# Substitutions in a minibinder along one strand of a GYD domain protein

A phenylalanine sat in the middle of the site, its ring projecting from a β-strand whose backbone was available for pairing. That strand belonged to the target, a GYD domain-containing protein from Streptomyces, and the design facing it was a 70-residue minibinder. Nothing here was measured in the lab: structures and binding effects alike were computed.

Target sequence: MGKWIVVAQYGKGETYFTEVLRRLTGTRDEALEALRAATLTYGAPMREKWREVYRFPGGDSYLVIVKGAVSLTEYRIGIAEKVWDSNDPAVAKAVDASEGTYQDTPPAG

Starting binder: MEIRLSKDSKIVIERIAPGLYHAAYYEADPDSPDPNDFLPEASFYRKTDDINAVIAVALEYARKVAARKQ

The two are predicted to dock like this:
Amino acid sequence: MGKWIVVAQYGKGETYFTEVLRRLTGTRDEALEALRAATLTYGAPMREKWREVYRFPGGDSYLVIVKGAVSLTEYRIGIAEKVWDSNDPAVAKAVDASEGTYQDTPPAG
Amino acid sequence: MEIRLSKDSKIVIERIAPGLYHAAYYEADPDSPDPNDFLPEASFYRKTDDINAVIAVALEYARKVAARKQ
Repeated sequence: MGKWIVVAQYGKGETYFTEVLRRLTGTRDEALEALRAATLTYGAPMREKWREVYRFPGGDSYLVIVKGAVSLTEYRIGIAEKVWDSNDPAVAKAVDASEGTYQDTPPAG
Repeated sequence: MEIRLSKDSKIVIERIAPGLYHAAYYEADPDSPDPNDFLPEASFYRKTDDINAVIAVALEYARKVAARKQ
């Protein structure tokens, strides 16, 4: 169990945005499910022509390319686990207790 | 600059470098006993010398983010 966010980051014109799409408490697999759901719908323009979704190695972030009638927008969407909160010391304790449960194995490819 | 939108939401705008602003939209953490704990829900950087443009974008974005949670 951990505290996760699904976060999107993207540029538009002269502005660079960061948006927290979801906050959840759960397993990494639950956070990944929320991430995948977000990649299918986030950033949809009124008349979406097509959408391409690419997964980065490690599987915790995606490049999402969305074509509207007159727009083409690229989003980086991923998950992140909260590992520290100065207002809540239980966060670091929970991460330490579950360290062996949340292992990132280097990918075979 | 802090713009309080309600008891539970605010925008903080900073000029972090010449011609560069950062703005963040915050909502109160419903899981915290401290009413002054806020969570950043959205933020952006914008290259401009015009703080009024930053304020306008921040207000529009805050409205959109708040509406999505309804």

In the starting model, the binder's fourth strand formed backbone hydrogen bonds with target Glu14, Tyr16, Thr18 and Val20, while its helix covered target Phe17 and Glu19. Each mutant was compared with its parent, meaning the best design up to that point.

## 1. Phe44Glu, Ala53Glu, Tyr61Thr

Phe44Glu, Ala53Glu and Tyr61Thr vs. the parent: weaker predicted binding. Both original binder rings had rested against target Phe17, and Tyr61 had also hydrogen-bonded to target Glu19, whereas Ala53 had no steady contact. The mutant could not be placed reliably, perhaps because Phe17 lost both aromatic partners at once, and it was dropped.

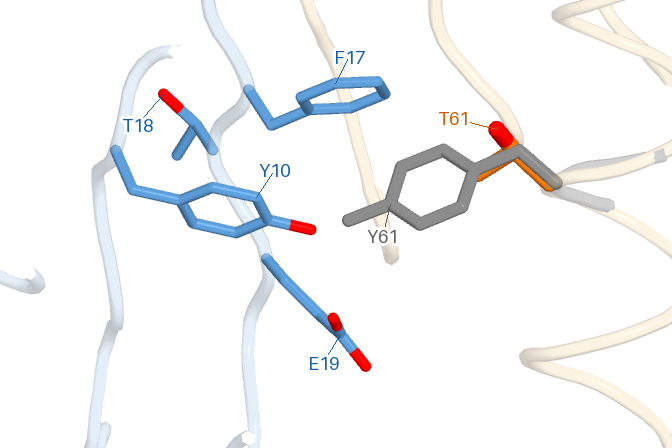
Tyr61Thr laid onto the parent's pose near target Tyr10, Phe17, Thr18 and Glu19, with the old side chain gray, the new one orange and target residues blue. These views use one predicted model apiece and draw its polar contacts as dashes; the description keeps to bonds found in a majority of the models.

## 2. Ser43Met, Phe44Asn, Tyr45Ser

Ser43Met, Phe44Asn and Tyr45Ser seemed to hurt predicted binding. Binder Ser43 and Tyr45 had paired through their backbones with target Thr18 and Tyr16, and between them Phe44 had touched target Thr15 and Phe17. No dependable complex emerged after this rewrite of the strand's middle. The blame could not be divided, and the parent stayed.

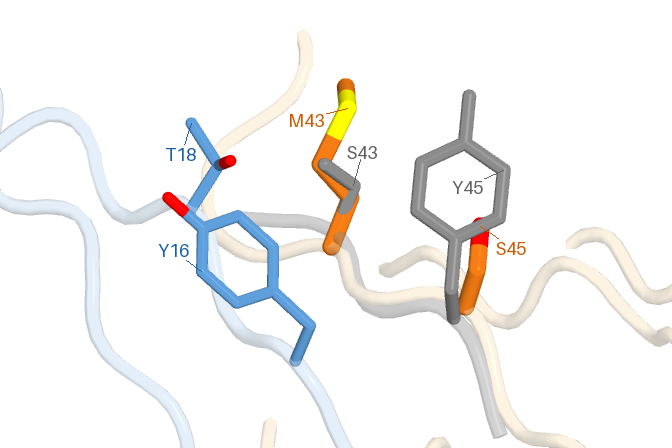
Ser43Met and Tyr45Ser laid onto the parent's pose, with target Tyr16 and Thr18.

## 3. Arg46Lys

With Arg46Lys introduced, what we saw was roughly steady predicted binding. Lysine, also long and positively charged, reproduced arginine's hydrogen bond and packing with target Thr15. The binder kept Arg46.

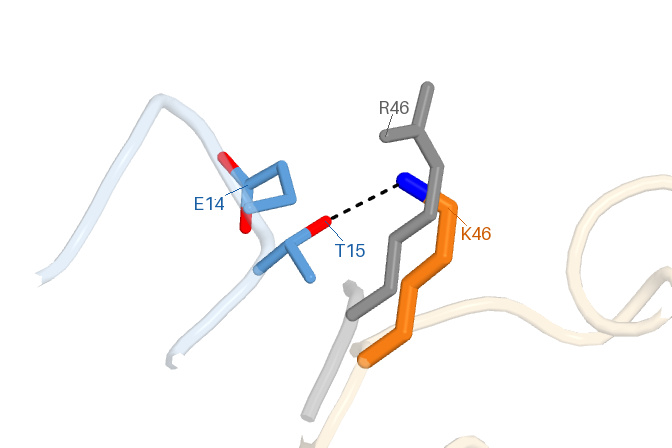
Arg46Lys beside target Glu14 and Thr15.

## 4. Pro40Leu, Tyr61Phe

Pro40Leu and Tyr61Phe within the binding region were predicted to favor binding. Binder Leu40 kept proline's backbone hydrogen bond to target Arg23, and Phe61 stayed against target Phe17 while giving up the hydrogen bond to target Glu19. Leucine usually suits a strand better than proline, but the contacts did not explain the gain, and neither substitution was tested alone. This mutant became the parent.

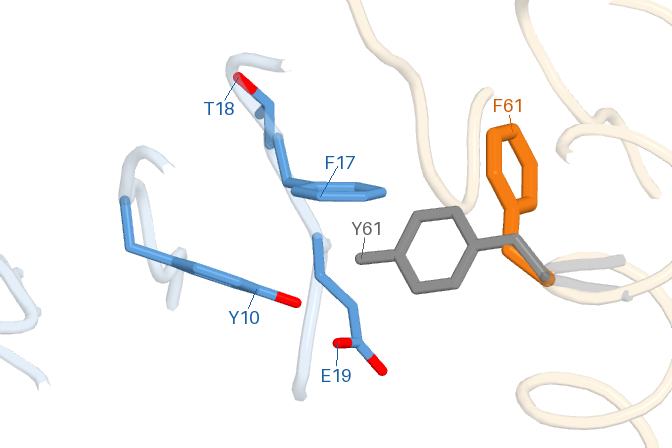
Tyr61Phe with target Tyr10, Phe17, Thr18 and Glu19.

## 5. Val57Gln

Upon Val57Gln, the complex was predicted to form about as readily. Val57 had no steady target contact in this parent. Glutamine only grazed target Thr15 and Phe17, and binder Arg46 lost its hydrogen bond to that threonine. Valine was retained.

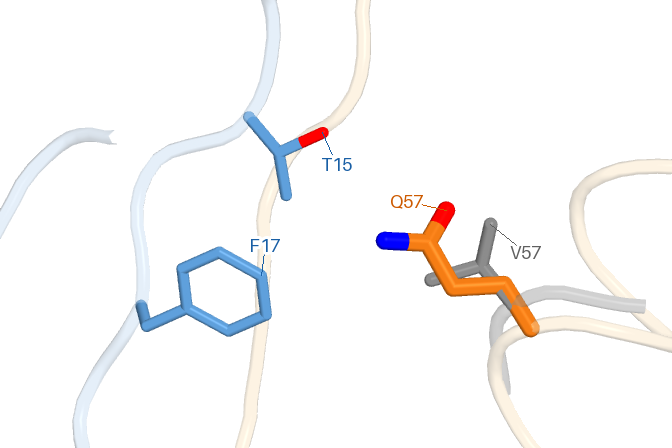
Val57Gln near target Thr15 and Phe17.

## 6. Leu40Pro, Phe44Glu, Leu59Lys, Lys69Arg

Predicted binding under Leu40Pro, Phe44Glu, Leu59Lys and Lys69Arg was severely impaired. The mutant had no reliable placement and was discarded. Binder positions 59 and 69 had made no steady contact, so the likelier causes were the returning proline and a carboxylate replacing the ring beside hydrophobic target Phe17.

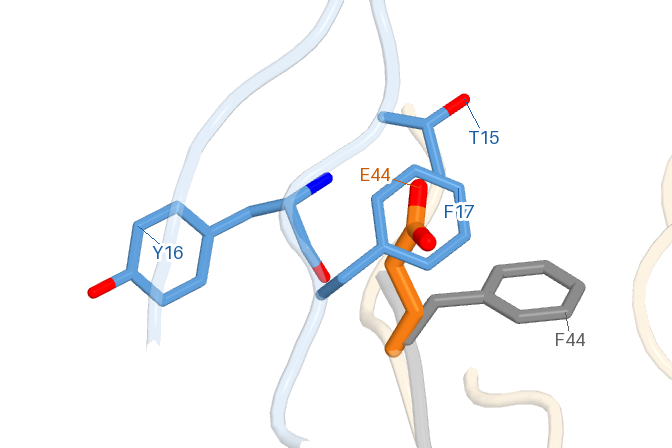
Phe44Glu laid onto the parent's pose, with target Thr15, Tyr16 and Phe17.

## 7. Ser43Arg

Ser43Arg vs. the parent: weaker computed binding. Serine had paired backbone to backbone with target Thr18, but with arginine the binder's position became uncertain. Arginine can make the same backbone bonds, so its bulk or charge may have been the problem. Serine stayed.

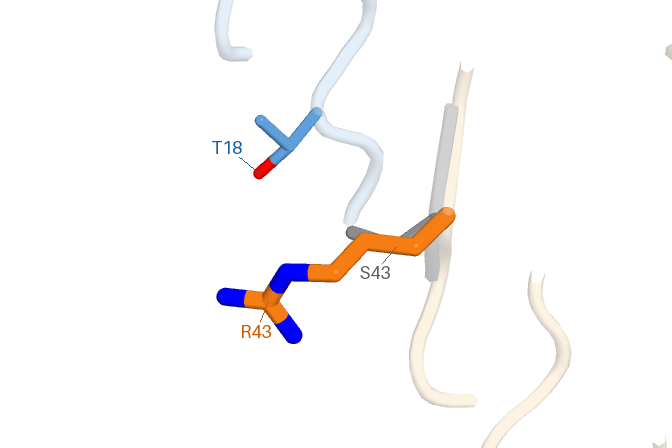
Ser43Arg with target Thr18.

## 8. Arg46Thr

On a quick pass, Arg46Thr seemed binding-neutral in the prediction. Threonine kept the packing and hydrogen bond with target Thr15 and added a bond to the backbone of target Glu14. The extra bond brought no clear advantage, and the parent stood.

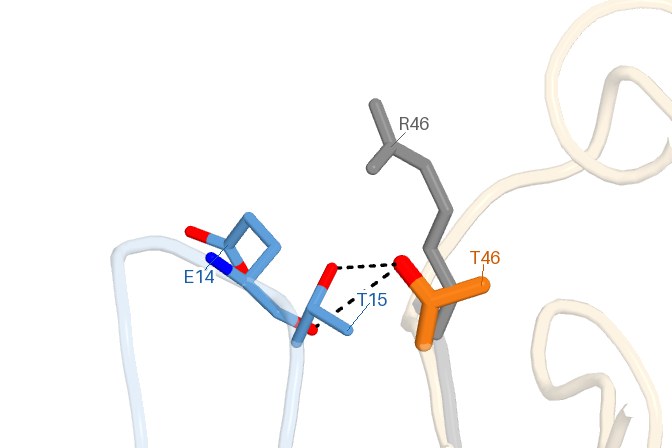
Arg46Thr beside target Glu14 and Thr15.

## 9. Arg46Lys

When Arg46Lys was introduced into the current parent, modelled binding again held about steady. Lysine preserved both interactions with target Thr15, supporting the idea that this position accepted several hydrogen-bonding side chains. Arginine remained.

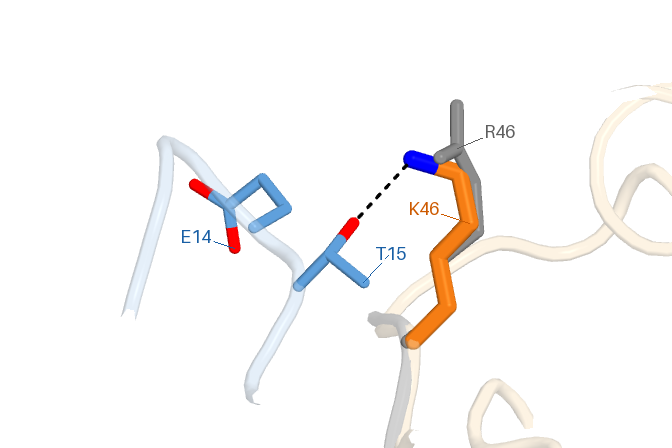
Arg46Lys with target Glu14 and Thr15.

## 10. Glu41Phe, Ser43Val, Phe44Leu, Val65Asn

Glu41Phe, Ser43Val, Phe44Leu and Val65Asn within the binding region strongly disfavored predicted binding. In the parent, Glu41 had formed a salt bridge with target Arg23, Ser43 had paired with target Thr18, Phe44 had covered target Thr15 and Phe17, and Val65 had touched target Glu19. The mutant gave no trustworthy complex to show which change mattered, and it was set aside.

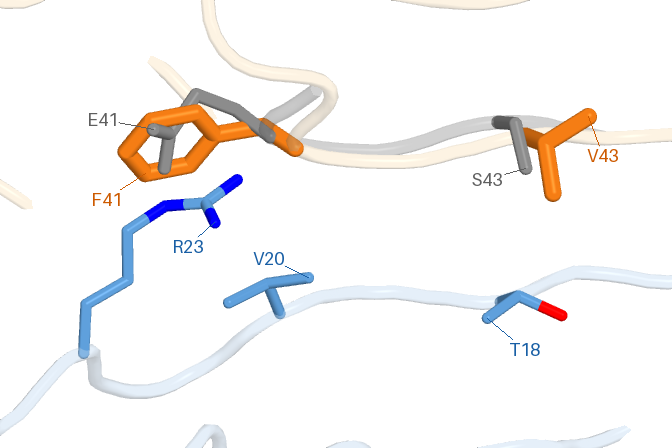
Glu41Phe and Ser43Val with target Thr18, Val20 and Arg23.

## 11. Lys47Leu

Upon Lys47Leu, the complex was predicted to form more readily. Both residues made the same backbone pairing with target Glu14, so the contacts offered no explanation. Leucine may have steadied the end of the binder's strand. The substitution was carried forward.

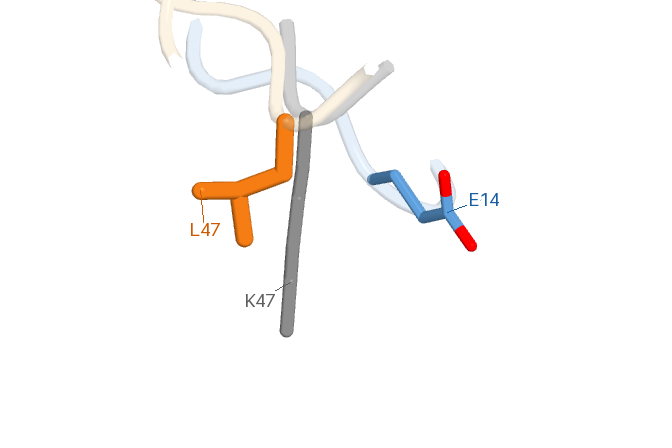
Lys47Leu beside target Glu14.

## 12. Leu40Met, Phe44Val, Arg68Ala

Computed binding under Leu40Met, Phe44Val and Arg68Ala was greatly impaired. Alanine could not replace binder Arg68's salt bridge to target Glu19 or its packing against target Tyr42, and valine offered target Phe17 less surface than a ring. Either loss seemed a likelier cause than the change at binder position 40, whose bond to target Arg23 had used the backbone. No convincing arrangement was found, and the parent stayed.

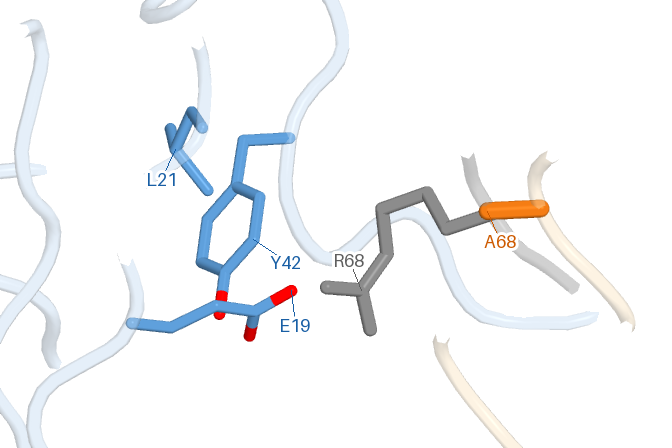
Arg68Ala laid onto the parent's pose, with target Glu19, Leu21 and Tyr42.

## 13. Lys7Asp, Glu41Leu, Phe61Val, Lys69Arg

Lys7Asp, Glu41Leu, Phe61Val and Lys69Arg vs. the parent: weaker predicted binding. Binder Leu41 kept the backbone pairing with target Val20 but lost the salt bridge to target Arg23 with nothing in return, a plausible cause. Val61 still touched target Phe17, and binder positions 7 and 69 had no steady contact before or after. None was kept.

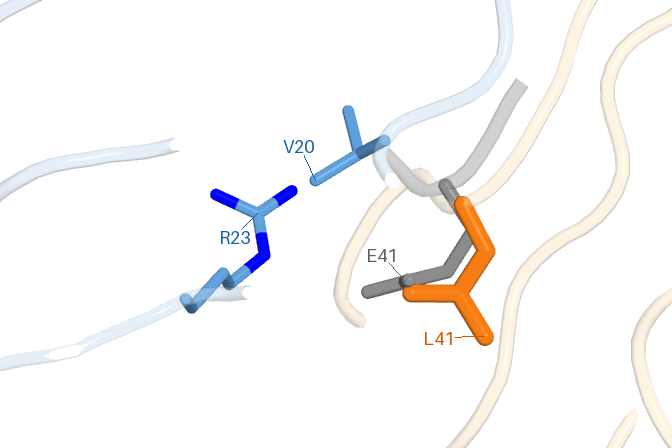
Glu41Leu with target Val20 and Arg23.

## 14. Val57Gln

On a second pass, Val57Gln seemed to hurt predicted binding. Glutamine again only brushed target Thr15 and Phe17, and binder Arg46 again lost its hydrogen bond. In this parent, however, valine had been packed against Phe17, so there may have been more to lose than in mutant 5. The parent was unchanged.

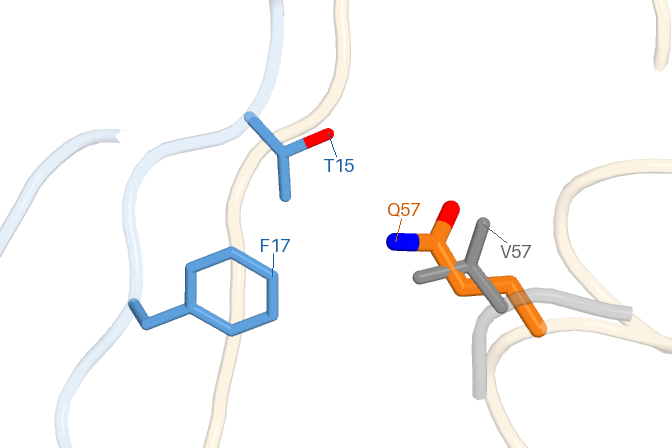
Val57Gln with target Thr15 and Phe17.

## 15. Glu41Trp, Val57Gln, Glu60Ala, Phe61Thr

With Glu41Trp, Val57Gln, Glu60Ala and Phe61Thr introduced, we saw tighter predicted binding. Binder Trp41 kept the backbone pairing and traded the salt bridge for packing against target Val20, Arg22 and Arg23. A broad indole ring suits both valine and the long side chains of arginines.

On the binder's helix, Gln57 only skimmed target Phe17, Thr61 lost contact with it, and position 60 still had no steady partner. Lys64 gained a salt bridge to target Glu19 as Val65 left that residue, and binder Arg46 lost its hydrogen bond to target Thr15. The tryptophan and the new bridge may have outweighed these losses, though neither was isolated. All four substitutions entered the parent.

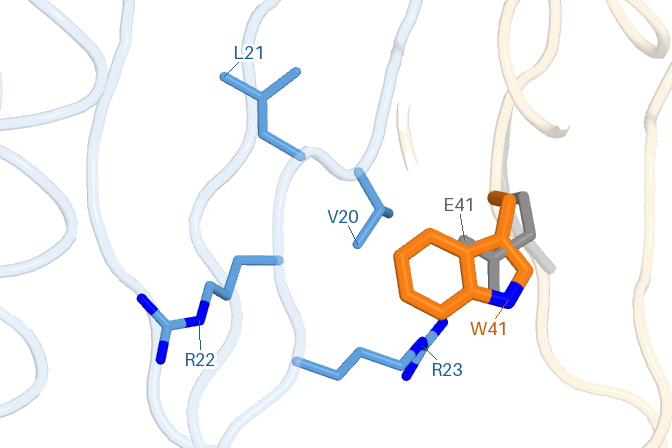
Glu41Trp with target Val20, Leu21, Arg22 and Arg23.

## 16. Pro30Glu, Phe44Trp, Lys64Arg

Phe44Trp and Lys64Arg within the binding region, together with Pro30Glu outside it, favored predicted binding. Binder Trp44 set a larger ring against target Thr15 and Phe17, and Arg64 maintained the bridge to target Glu19. Target Thr15 also gained packing from binder Arg46 and a hydrogen bond from binder Gln57, while binder Arg68 reached target Tyr42. That suggested a closer overall fit, and all three were carried forward with shared credit.

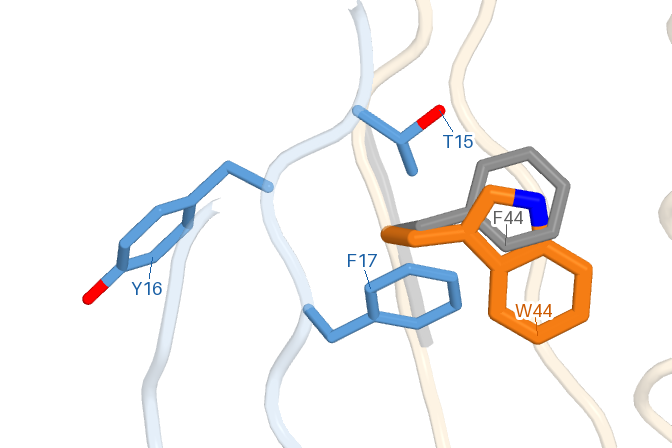
Phe44Trp with target Thr15, Tyr16 and Phe17.

## 17. Leu39Lys, Trp41Lys, Arg68Asn

Upon Leu39Lys, Trp41Lys and Arg68Asn, the complex was predicted to form far less readily. Binder Lys39 still touched target Arg23 but brought a like charge close to it. Lys41 kept only the backbone pairing with target Val20, and Asn68 lost the bridge to target Glu19 and the packing with target Leu21 and Tyr42. Repulsion and lost contacts probably compounded each other, and the mutant was dropped.

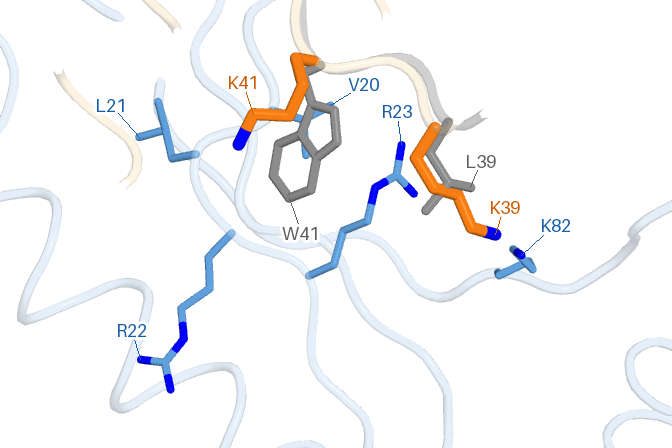
Trp41Lys and Leu39Lys with target Val20, Leu21, Arg22, Arg23 and Lys82.

## The best design and what the predictions favored

Mutant 16 was the best overall, with a confidently modelled interface and far better predicted binding than the start.

Final binder: MEIRLSKDSKIVIERIAPGLYHAAYYEADEDSPDPNDFLLWASWYRLTDDINAVIAQALATARRVAARKQ

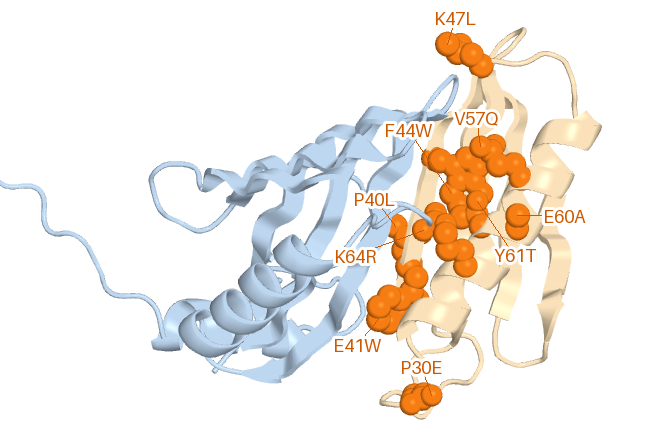
The whole final complex, with the target pale blue, the binder pale orange and side chains that differ from the start as orange spheres.

The predictions favored a binder strand whose positions 41, 43, 45 and 47 paired with the backbones of target Val20, Thr18, Tyr16 and Glu14. Side chains mattered even there: in single substitutions, leucine beat lysine at 47 and serine beat arginine at 43. Binder position 46 was more forgiving, accepting arginine, lysine or threonine.

Combined substitutions gave less direct support for a large aromatic at binder position 44, against target Thr15 and Phe17, and for tryptophan at 41, against target Val20, Arg22 and Arg23. The best design also held leucines at 39 and 40, and long positive side chains at 64 and 68 to meet target Glu19. Binder positions 57 and 61 depended on context, appearing as polar residues in both better and worse mutants.

The changes to avoid, as far as these predictions went, were a non-aromatic residue at binder position 44, arginine at 43, positive charge beside target Arg23, and a short neutral replacement for binder Arg68.